Biochemist: A methionine on one of the target's helices sits ringed by nanobody side chains. The target is a bacterial cupin type-2 domain-containing protein: MAVAMALPNCCNQLNAQNMEKKSPEQTSVFPTGDKLPEMFSQYFIGQAYLARLTQNKDLNCPISNVTFEPGCRNNWHSHTGGQILIAISGKGYYQARGEAARLLLPGDIVEIPANVEHWHGAAPDSWFSHLAIECNPQTNKNTWLEPVDDKQYTEAILK

The starting nanobody is: QLQLQESGPGLVKPSETLSLTCTVSGGSLSNSKYLFGWIRQPPGKGLEWIGHIYQGVPPPYNPSLENRVTISVDTSKNQFSLKLSSVTAADTAVYYCARLDADDSDPLAFDVRGQGTLVTVSS

Structure prediction before any mutation:
């Protein structure tokens, strides 16, 4: 049936076109998922997306794929339970407060200790995606802090 | 049709923790089109946002309450909860659980709300 030719239709077509303008995202084996809700825009500069990968709560190991548009990064924040990031696609950065920023490439792993203030996001010229593994999910509490403005971001990634 | 139902104690002593549960029926907490959360109305005042959840993302809380608020979710029971620690008489209010469209940036622009439950903080 020729209707299949129309199927990446308006909605799929628009989303695919927006993502394809940035290319590297097409190599990820994990779904990009949906835009974060508008209420979360205050915790990010730029646009991020979330795909929940795990369903079974009894495993106590929630895993999501998080995707950042070029230049997108979250605010400084911390987790009482800690967190593990596994870089999957593109090029990104991680920075703990008081430390130099670290370039993240596919396969890199960041083990974020409890209560360490940090941010992460995409490089200015690349999409970036990573798995987020929620550690100690039954007791974890997150704290959002100030944005990583353009000056901080630029200074961090130029070093 | 989606319905939200609050449950929990209606009387809490000062300095203790207020604890409520919202049970969702006729819809799923896992639906990516919506956020779920808590609002309240103190006597004689307008609605006040407490916090909202979207599974997989750290929850946003009202900054004036942030240090005292925890919202958690149990997807298997289709429930989410509110804990507000160190309560005072100022926390006396009608508490509502609510659903918000993910495309709406106003934390009080819920499209479904529970009946509400009065919680009184009194010694």
């Amino acid at each position: 049936m020729a209707v299949a030719m129309a199927l990446p239709n308006c909605c799929n077509q628009l989303n695919a076109q927006n993502m394809e303008k940035k290319s590297p995202e097409q190599t990820s084996v994990f779904p990009t998922g949906d835009k974060l809700p508008e209420m979360f825009s205050q915790y990010f500069i730029g646009q991020a997306y979330l795909a929940r990968l795990t369903q079974n709560k009894d495993l106590n190991c929630p895993i999501s794929n998080v995707t950042f548009e070029p230049g997108c990064r979250n605010n400084w924040h911390s987790h009482t339970g800690g967190q593990i990031l596994i870089a999957i696609s593109g090029k990104g950065y991680y920075q703990a407060r008081g430390e130099a920023a670290r370039l993240l490439l596919p396969g890199d792993i960041v083990e974020i200790p409890a209560n360490v203030e940090h941010w992460h996001g995409a490089a200015p010229d690349s999409w970036f995606s990573h798995l987020a593994i929620e550690c100690n999910p039954q007791t974890n509490k997150n704290t959002w802090l100030e944005p990583v403005d353009d000056k901080q971001y630029t200074e961090a990634i130029l070093k | 049709q989606l319905q939200l139902q609050e449950s929990g104690p209606g009387l809490v002593k000062p300095s203790e923790t207020l604890s409520l549960t919202c049970t969702v029926s006729g819809g799923s907490l896992s639906n990516s089109k919506y956020l779920f959360g808590w609002i309240r109305q103190p006597p004689g005042k307008g609605l006040e946002w407490i916090g909202h959840i979207y599974q997989g993302v750290p929850p946003p809380y009202n900054p004036s309450l942030e240090n005292r608020v925890t919202i958690s979710v149990d997807t298997s029971k289709n429930q989410f909860s509110l804990k507000l620690s160190s309560v005072t008489a100022a926390d006396t209010a009608v508490y509502y659980c609510a659903r918000l469209d993910a495309d709406d940036s106003d934390p009080l622009a819920f499209d479904v709300r529970g009946q509400g439950t009065l919680v009184t903080v009194s010694s």

Structural biologist: Every structure and outcome here is computed, not measured. Numbering is sequential along each chain, not an antibody scheme.

Biochemist: The first step swaps the binder's Val57 to Leu in CDR2, against target Phe40 and Leu50, and Leu100 to Val in CDR3, against that methionine, Met39. Is a firmer hold predicted?

Structural biologist: Yes, and this becomes the incumbent, our best so far. Both positions keep their partners, so the fit may simply be better, though neither swap is isolated.

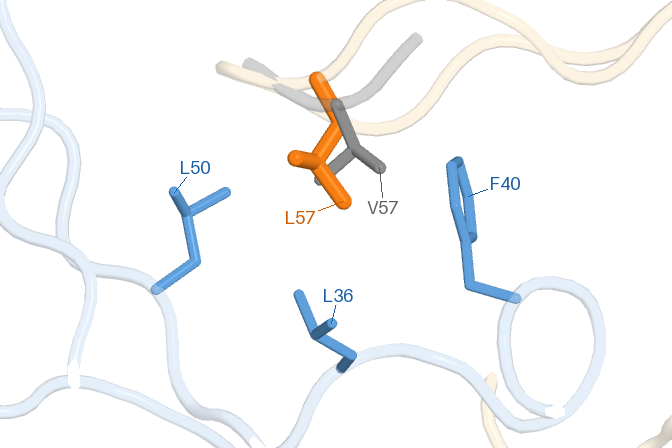
Val57 to Leu, with the old side chain gray, the new one orange, and target Leu36, Phe40 and Leu50 blue. These views use one predicted model apiece and draw its polar contacts as dashes; the text follows the consensus of the predictions, so the two can differ.

Biochemist: In CDR1, Ser32 hydrogen-bonds to target Asp34 and Leu35 rests against target Pro37 and Met39; CDR3's Asp104 grazes target Glu38 and Met39. Do Ser32 to Lys, Leu35 to Arg and Asp104 to Glu enhance predicted binding?

Structural biologist: No, they reduce it sharply, leaving no reliable placement. Arginine's charge may suit that nonpolar patch poorly.

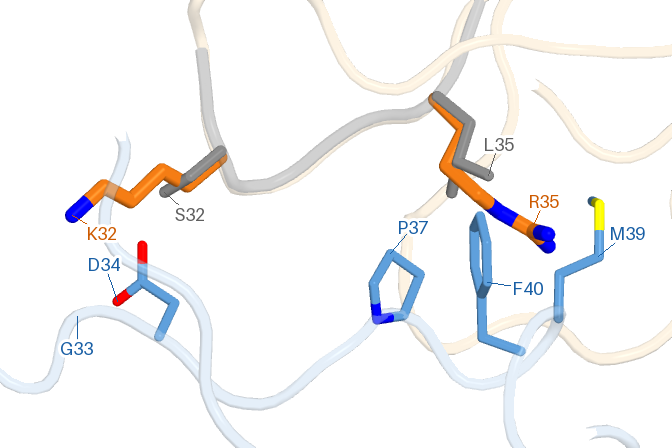
Ser32 to Lys and Leu35 to Arg, overlaid on the earlier pose, near target Asp34, Pro37 and Met39.

Biochemist: CDR2's Gly56 skims target Arg52, and Pro58 meets target Asn142. Do Gly56 to Pro, Pro58 to Phe and Asp104 to Asn make a better binder?

Structural biologist: No, a far worse one is predicted, with uncertain docking. Replacing flexible glycine with proline might distort the loop.

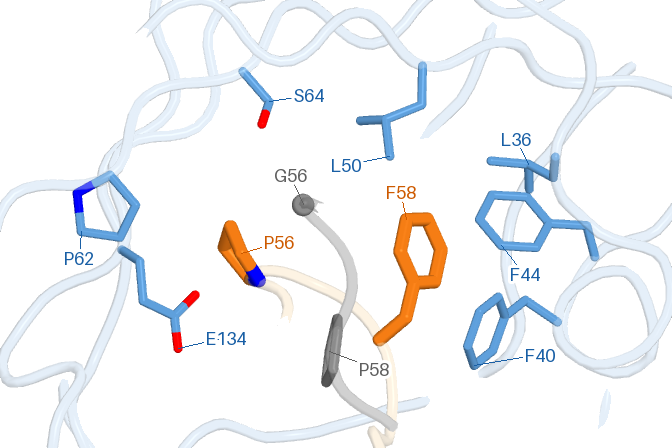
Pro58 to Phe and Gly56 to Pro, near target Phe40, Leu50 and Pro62.

Biochemist: Does Asp104 to Ser alone, at the fringe of target Glu38 and Met39, help or harm?

Structural biologist: Neither, really, in the prediction. Serine stays just as peripheral and isn't kept.

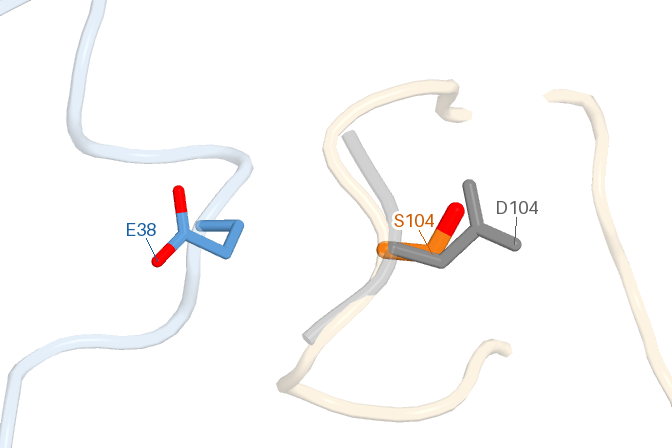
Asp104 to Ser, beside target Glu38.

Biochemist: What does Leu35 to Gln, against target Pro37 and Met39, do to the complex's modelled strength?

Structural biologist: Weakens it greatly, and no convincing arrangement emerges. Glutamine is similar in size but polar, suggesting this spot needs a hydrophobic side chain.

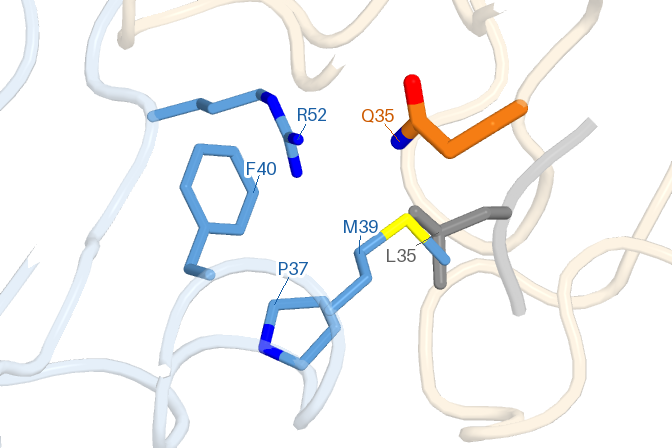
Leu35 to Gln, near target Pro37, Met39 and Phe40.

Biochemist: CDR2's Pro60 lies against target Phe40 and Tyr43; CDR3's Ala109 has no regular target partner. How do Pro60 to Leu, Asp104 to Ser and Ala109 to Gly change binding?

Structural biologist: They boost predicted binding greatly, and all enter the incumbent. Leu60 additionally reaches target Met39, and framework Glu66 gains a hydrogen bond to target Thr143. Fuller hydrophobic coverage is plausibly why, although leucine isn't tested alone.

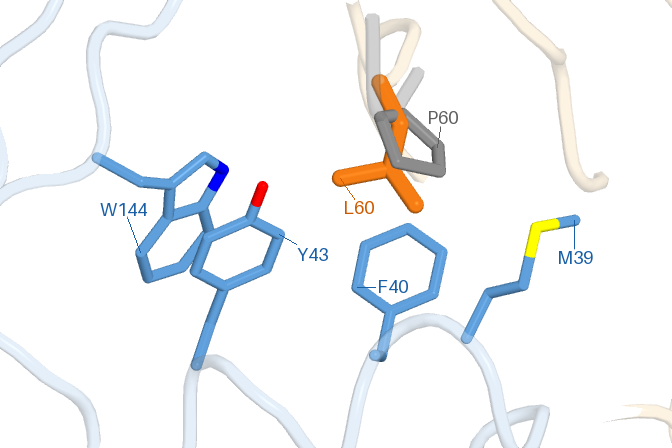
Pro60 to Leu, near target Met39, Phe40 and Tyr43.

Biochemist: CDR2's Pro59 makes no lasting target contact. With Pro59 to Ala, would the binder hold more firmly?

Structural biologist: No, the expected hold is about the same. Alanine doesn't engage the target either, and the incumbent stays.

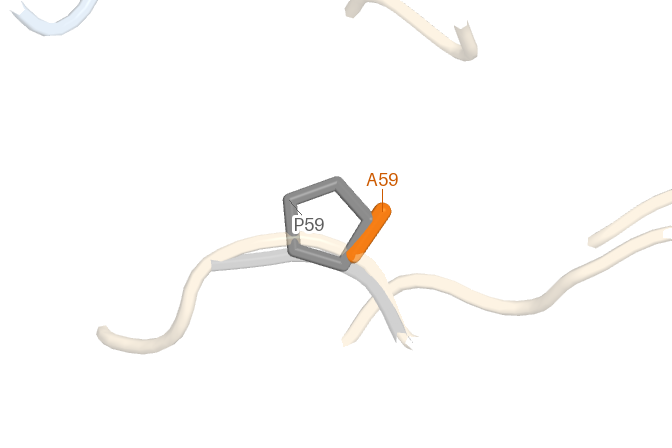
Pro59 to Ala, with no target residue close enough to draw.

Biochemist: Binder Leu35 and Leu60 now both touch target Met39 and Phe40. Does Leu35 to Asn with Leu60 to Pro enhance binding?

Structural biologist: No, computed binding falls steeply, without a trustworthy pose. Both swaps probably strip hydrophobic cover from that helix.

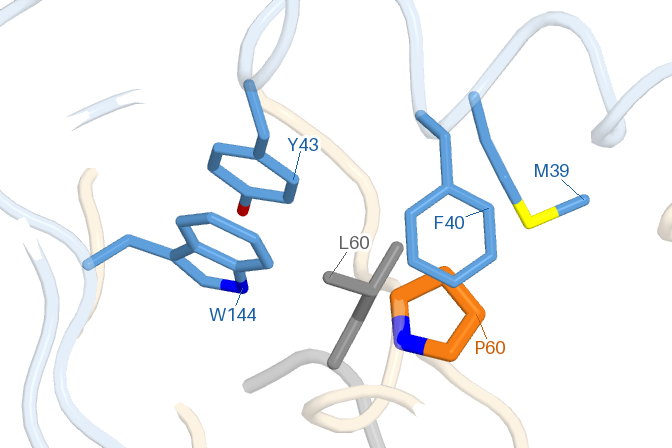
Leu60 to Pro, near target Met39, Phe40 and Tyr43.

Biochemist: Gly56's backbone now bonds to target Ser64, Pro58 meets target Glu134 and Asn142, and CDR3's Asp103 brushes target Glu38. Do Gly56 to Met, Pro58 to Lys and Asp103 to Lys make a better binder?

Structural biologist: No, it's predicted to be little different, so they're dropped. Lys58 gains a salt bridge to target Glu134 and hydrogen bonds to target His79 and Asn142. Losses may offset these, including the Ser64 bond and Leu57's contact with target Phe40.

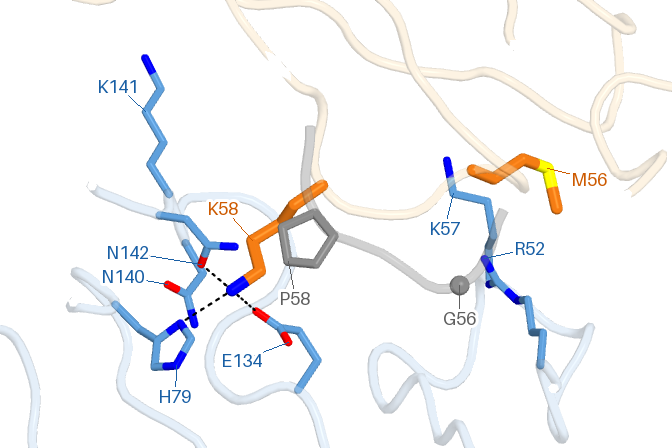
Pro58 to Lys and Gly56 to Met, near target His79, Glu134 and Asn142.

Biochemist: This step combines Lys33 to Asp in CDR1, Pro59 to Ala, and Phe110 to Ser in CDR3, none from a position consistently touching the target. Help or harm?

Structural biologist: They're predicted to help, and join the incumbent. The new residues lack stable target contacts too, so contacts don't explain it.

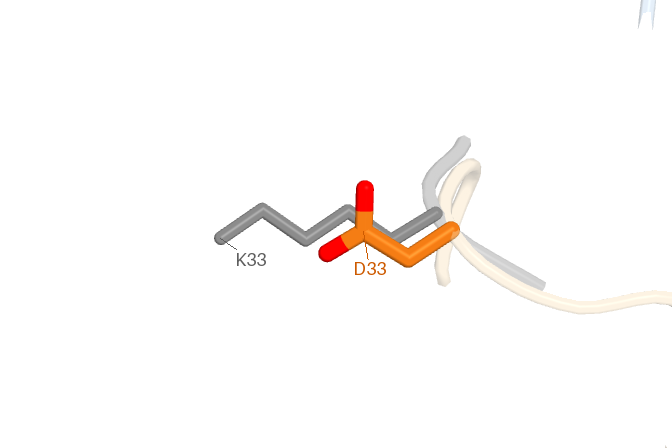
Lys33 to Asp, with no target residue within drawing range.

Biochemist: Ser32 bonds to target Asp34, Leu60 covers target Met39, Phe40 and Tyr43, and Ser104 remains peripheral. What do Ser32 to Asn, Leu60 to Trp and Ser104 to Lys do to the complex?

Structural biologist: They weaken it severely in the prediction, leaving its geometry uncertain. Tryptophan may be too bulky, but the other swaps could contribute.

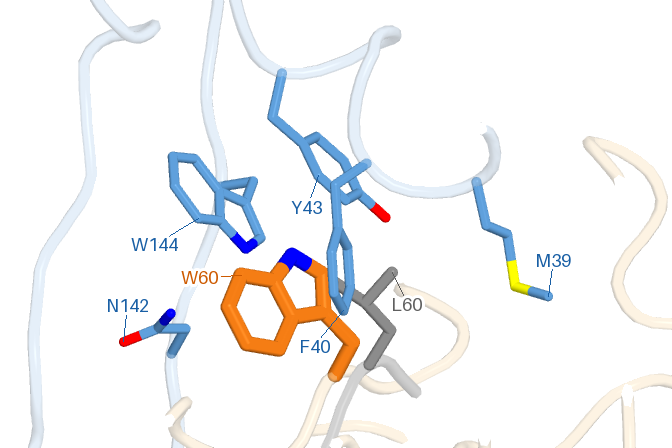
Leu60 to Trp, near target Met39, Phe40 and Tyr43.

Biochemist: How does Pro58 to Tyr, starting against target Glu134 and Asn142, change binding?

Structural biologist: It boosts modelled binding and is kept. The ring lies against target Phe40, Leu50, Arg52 and Ser64, and hydrogen-bonds to that serine. Binder Leu57 shifts onto target Arg52 and Pro62. Tyrosine seems to suit a nonpolar surface with a polar edge.

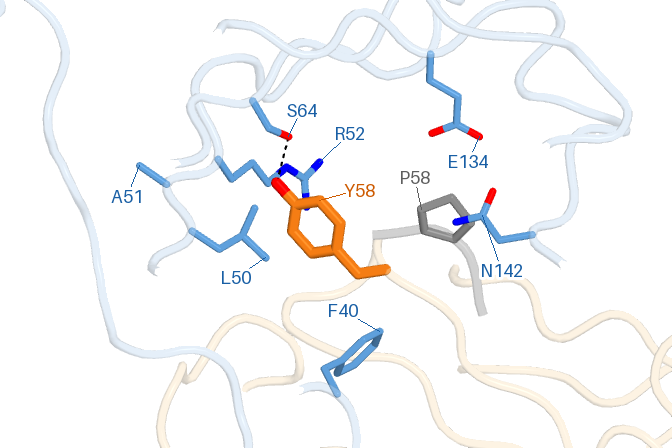
Pro58 to Tyr, near target Phe40, Leu50, Arg52 and Ser64.

Biochemist: Leu35 and CDR3's Ala102 both touch target Pro37, and Ala102 bonds backbone to backbone with target Glu38. Would Leu35 to Tyr with Ala102 to Leu hold more firmly?

Structural biologist: No, far less firmly, by prediction. Tyr35 bonds to the backbone of target Glu38 and Met39, but position 102 loses its backbone bond, and Ser32 its bond to target Asp34. Extra bulk may push these partners apart.

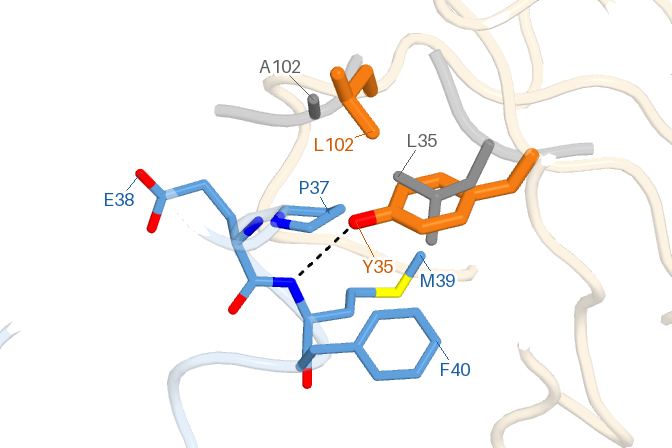
Leu35 to Tyr and Ala102 to Leu, near target Pro37 through Phe40.

Biochemist: Does Tyr58 to Phe, at the ring bonded to target Ser64, enhance binding?

Structural biologist: No, it reduces predicted binding. Phenylalanine retains only target Leu50, and framework bonds to target Lys141 and Thr143 disappear. The hydroxyl probably anchors the ring.

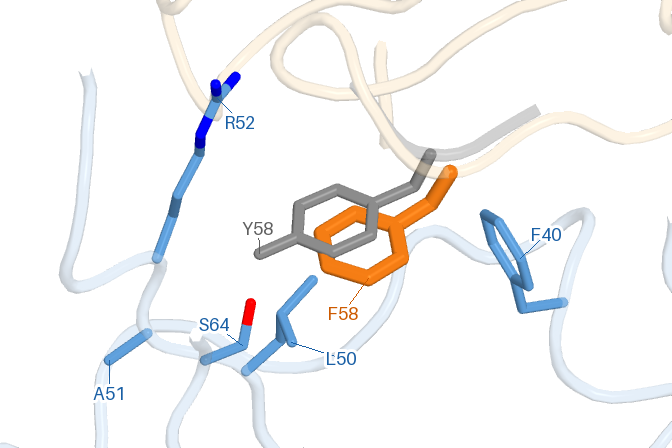
Tyr58 to Phe, near target Phe40, Leu50 and Ser64.

Biochemist: Leu57 and Tyr58 both lean on target Arg52, while Ser104 grazes the helix. Do Leu57 to Val, Tyr58 to Pro and Ser104 to Asp make a better binder?

Structural biologist: No, a worse one is expected. Val57 returns to target Phe40 and Leu50, and Pro58 to target Glu134 and Asn142. Losing tyrosine's contacts is the likeliest cost.

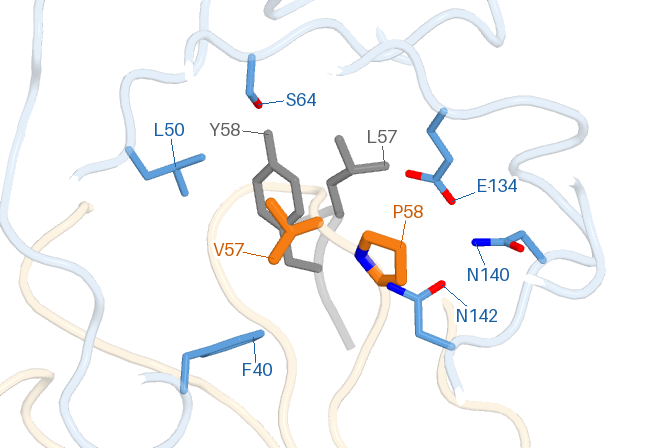
Tyr58 to Pro and Leu57 to Val, with the old binder overlaid on the new pose, near target Phe40, Ser64 and Glu134.

Biochemist: CDR2's Gln55 has a backbone hydrogen bond with target Arg52; CDR3's Ser105 skims target Glu38 and Met39. Do Gln55 to Asn and Ser105 to Arg help or harm?

Structural biologist: They harm computed binding. Asn55 keeps the bond, and Arg105 adds a salt bridge to target Glu38 and a hydrogen bond to target Ser41. But Tyr58 loses packing against target Arg52 and Ser64, which may matter more.

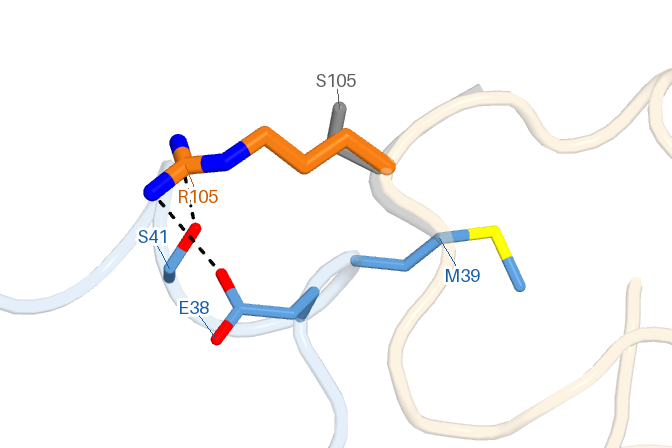
Ser105 to Arg, near target Glu38, Met39 and Ser41.

Biochemist: What does Ser32 to Thr, at the bond to target Asp34, do to predicted strength?

Structural biologist: Nothing notable, so serine stays. Threonine keeps the bond, presumably through its own hydroxyl.

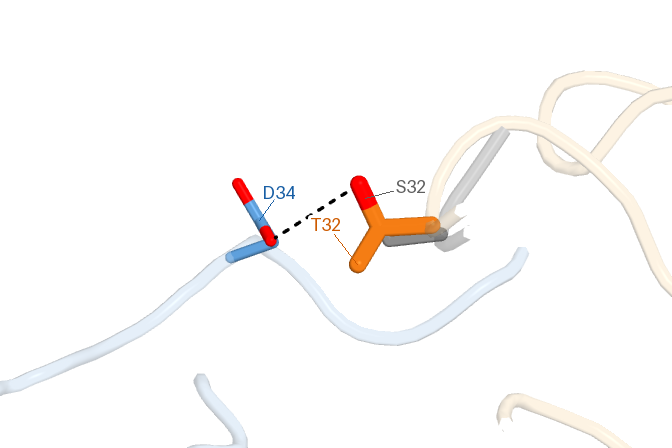
Ser32 to Thr, beside target Asp34.

Biochemist: Which design is best overall?

Structural biologist: The incumbent formed by Pro58 to Tyr, predicted to be far better than the start, with a confidently modelled interface: QLQLQESGPGLVKPSETLSLTCTVSGGSLSNSDYLFGWIRQPPGKGLEWIGHIYQGLYALYNPSLENRVTISVDTSKNQFSLKLSSVTAADTAVYYCARVDADSSDPLGSDVRGQGTLVTVSS

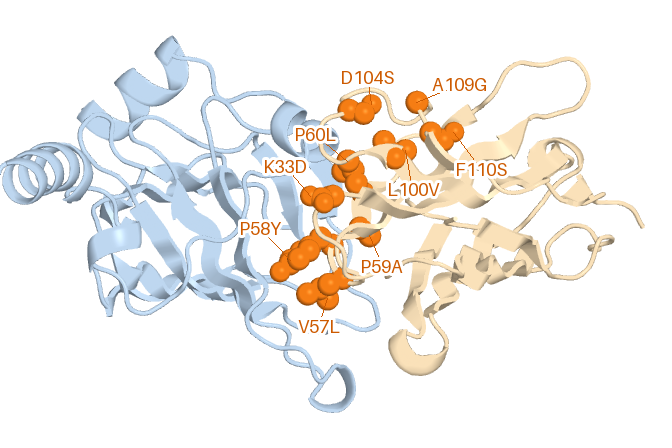
The final complex, target pale blue and binder pale orange, with side chains that differ from the start as orange spheres.

Biochemist: What does this target want from a binder?

Structural biologist: The predictions favor medium-sized hydrophobic side chains, binder Leu35 and Leu60, over target Pro37, Met39, Phe40 and Tyr43. They favor tyrosine at binder position 58, offering a ring to target Phe40 and Leu50 and a hydroxyl to target Ser64. Around these, they support serine or threonine at 32 facing target Asp34, and keeping Ala102's backbone bond to target Glu38.

They disfavor polar replacements for Leu35 and, judging only from combined swaps, extra bulk at 35, 60 or 102. New salt bridges bring no predicted net gain in the variants here, where CDR2 also gives up some of its packing.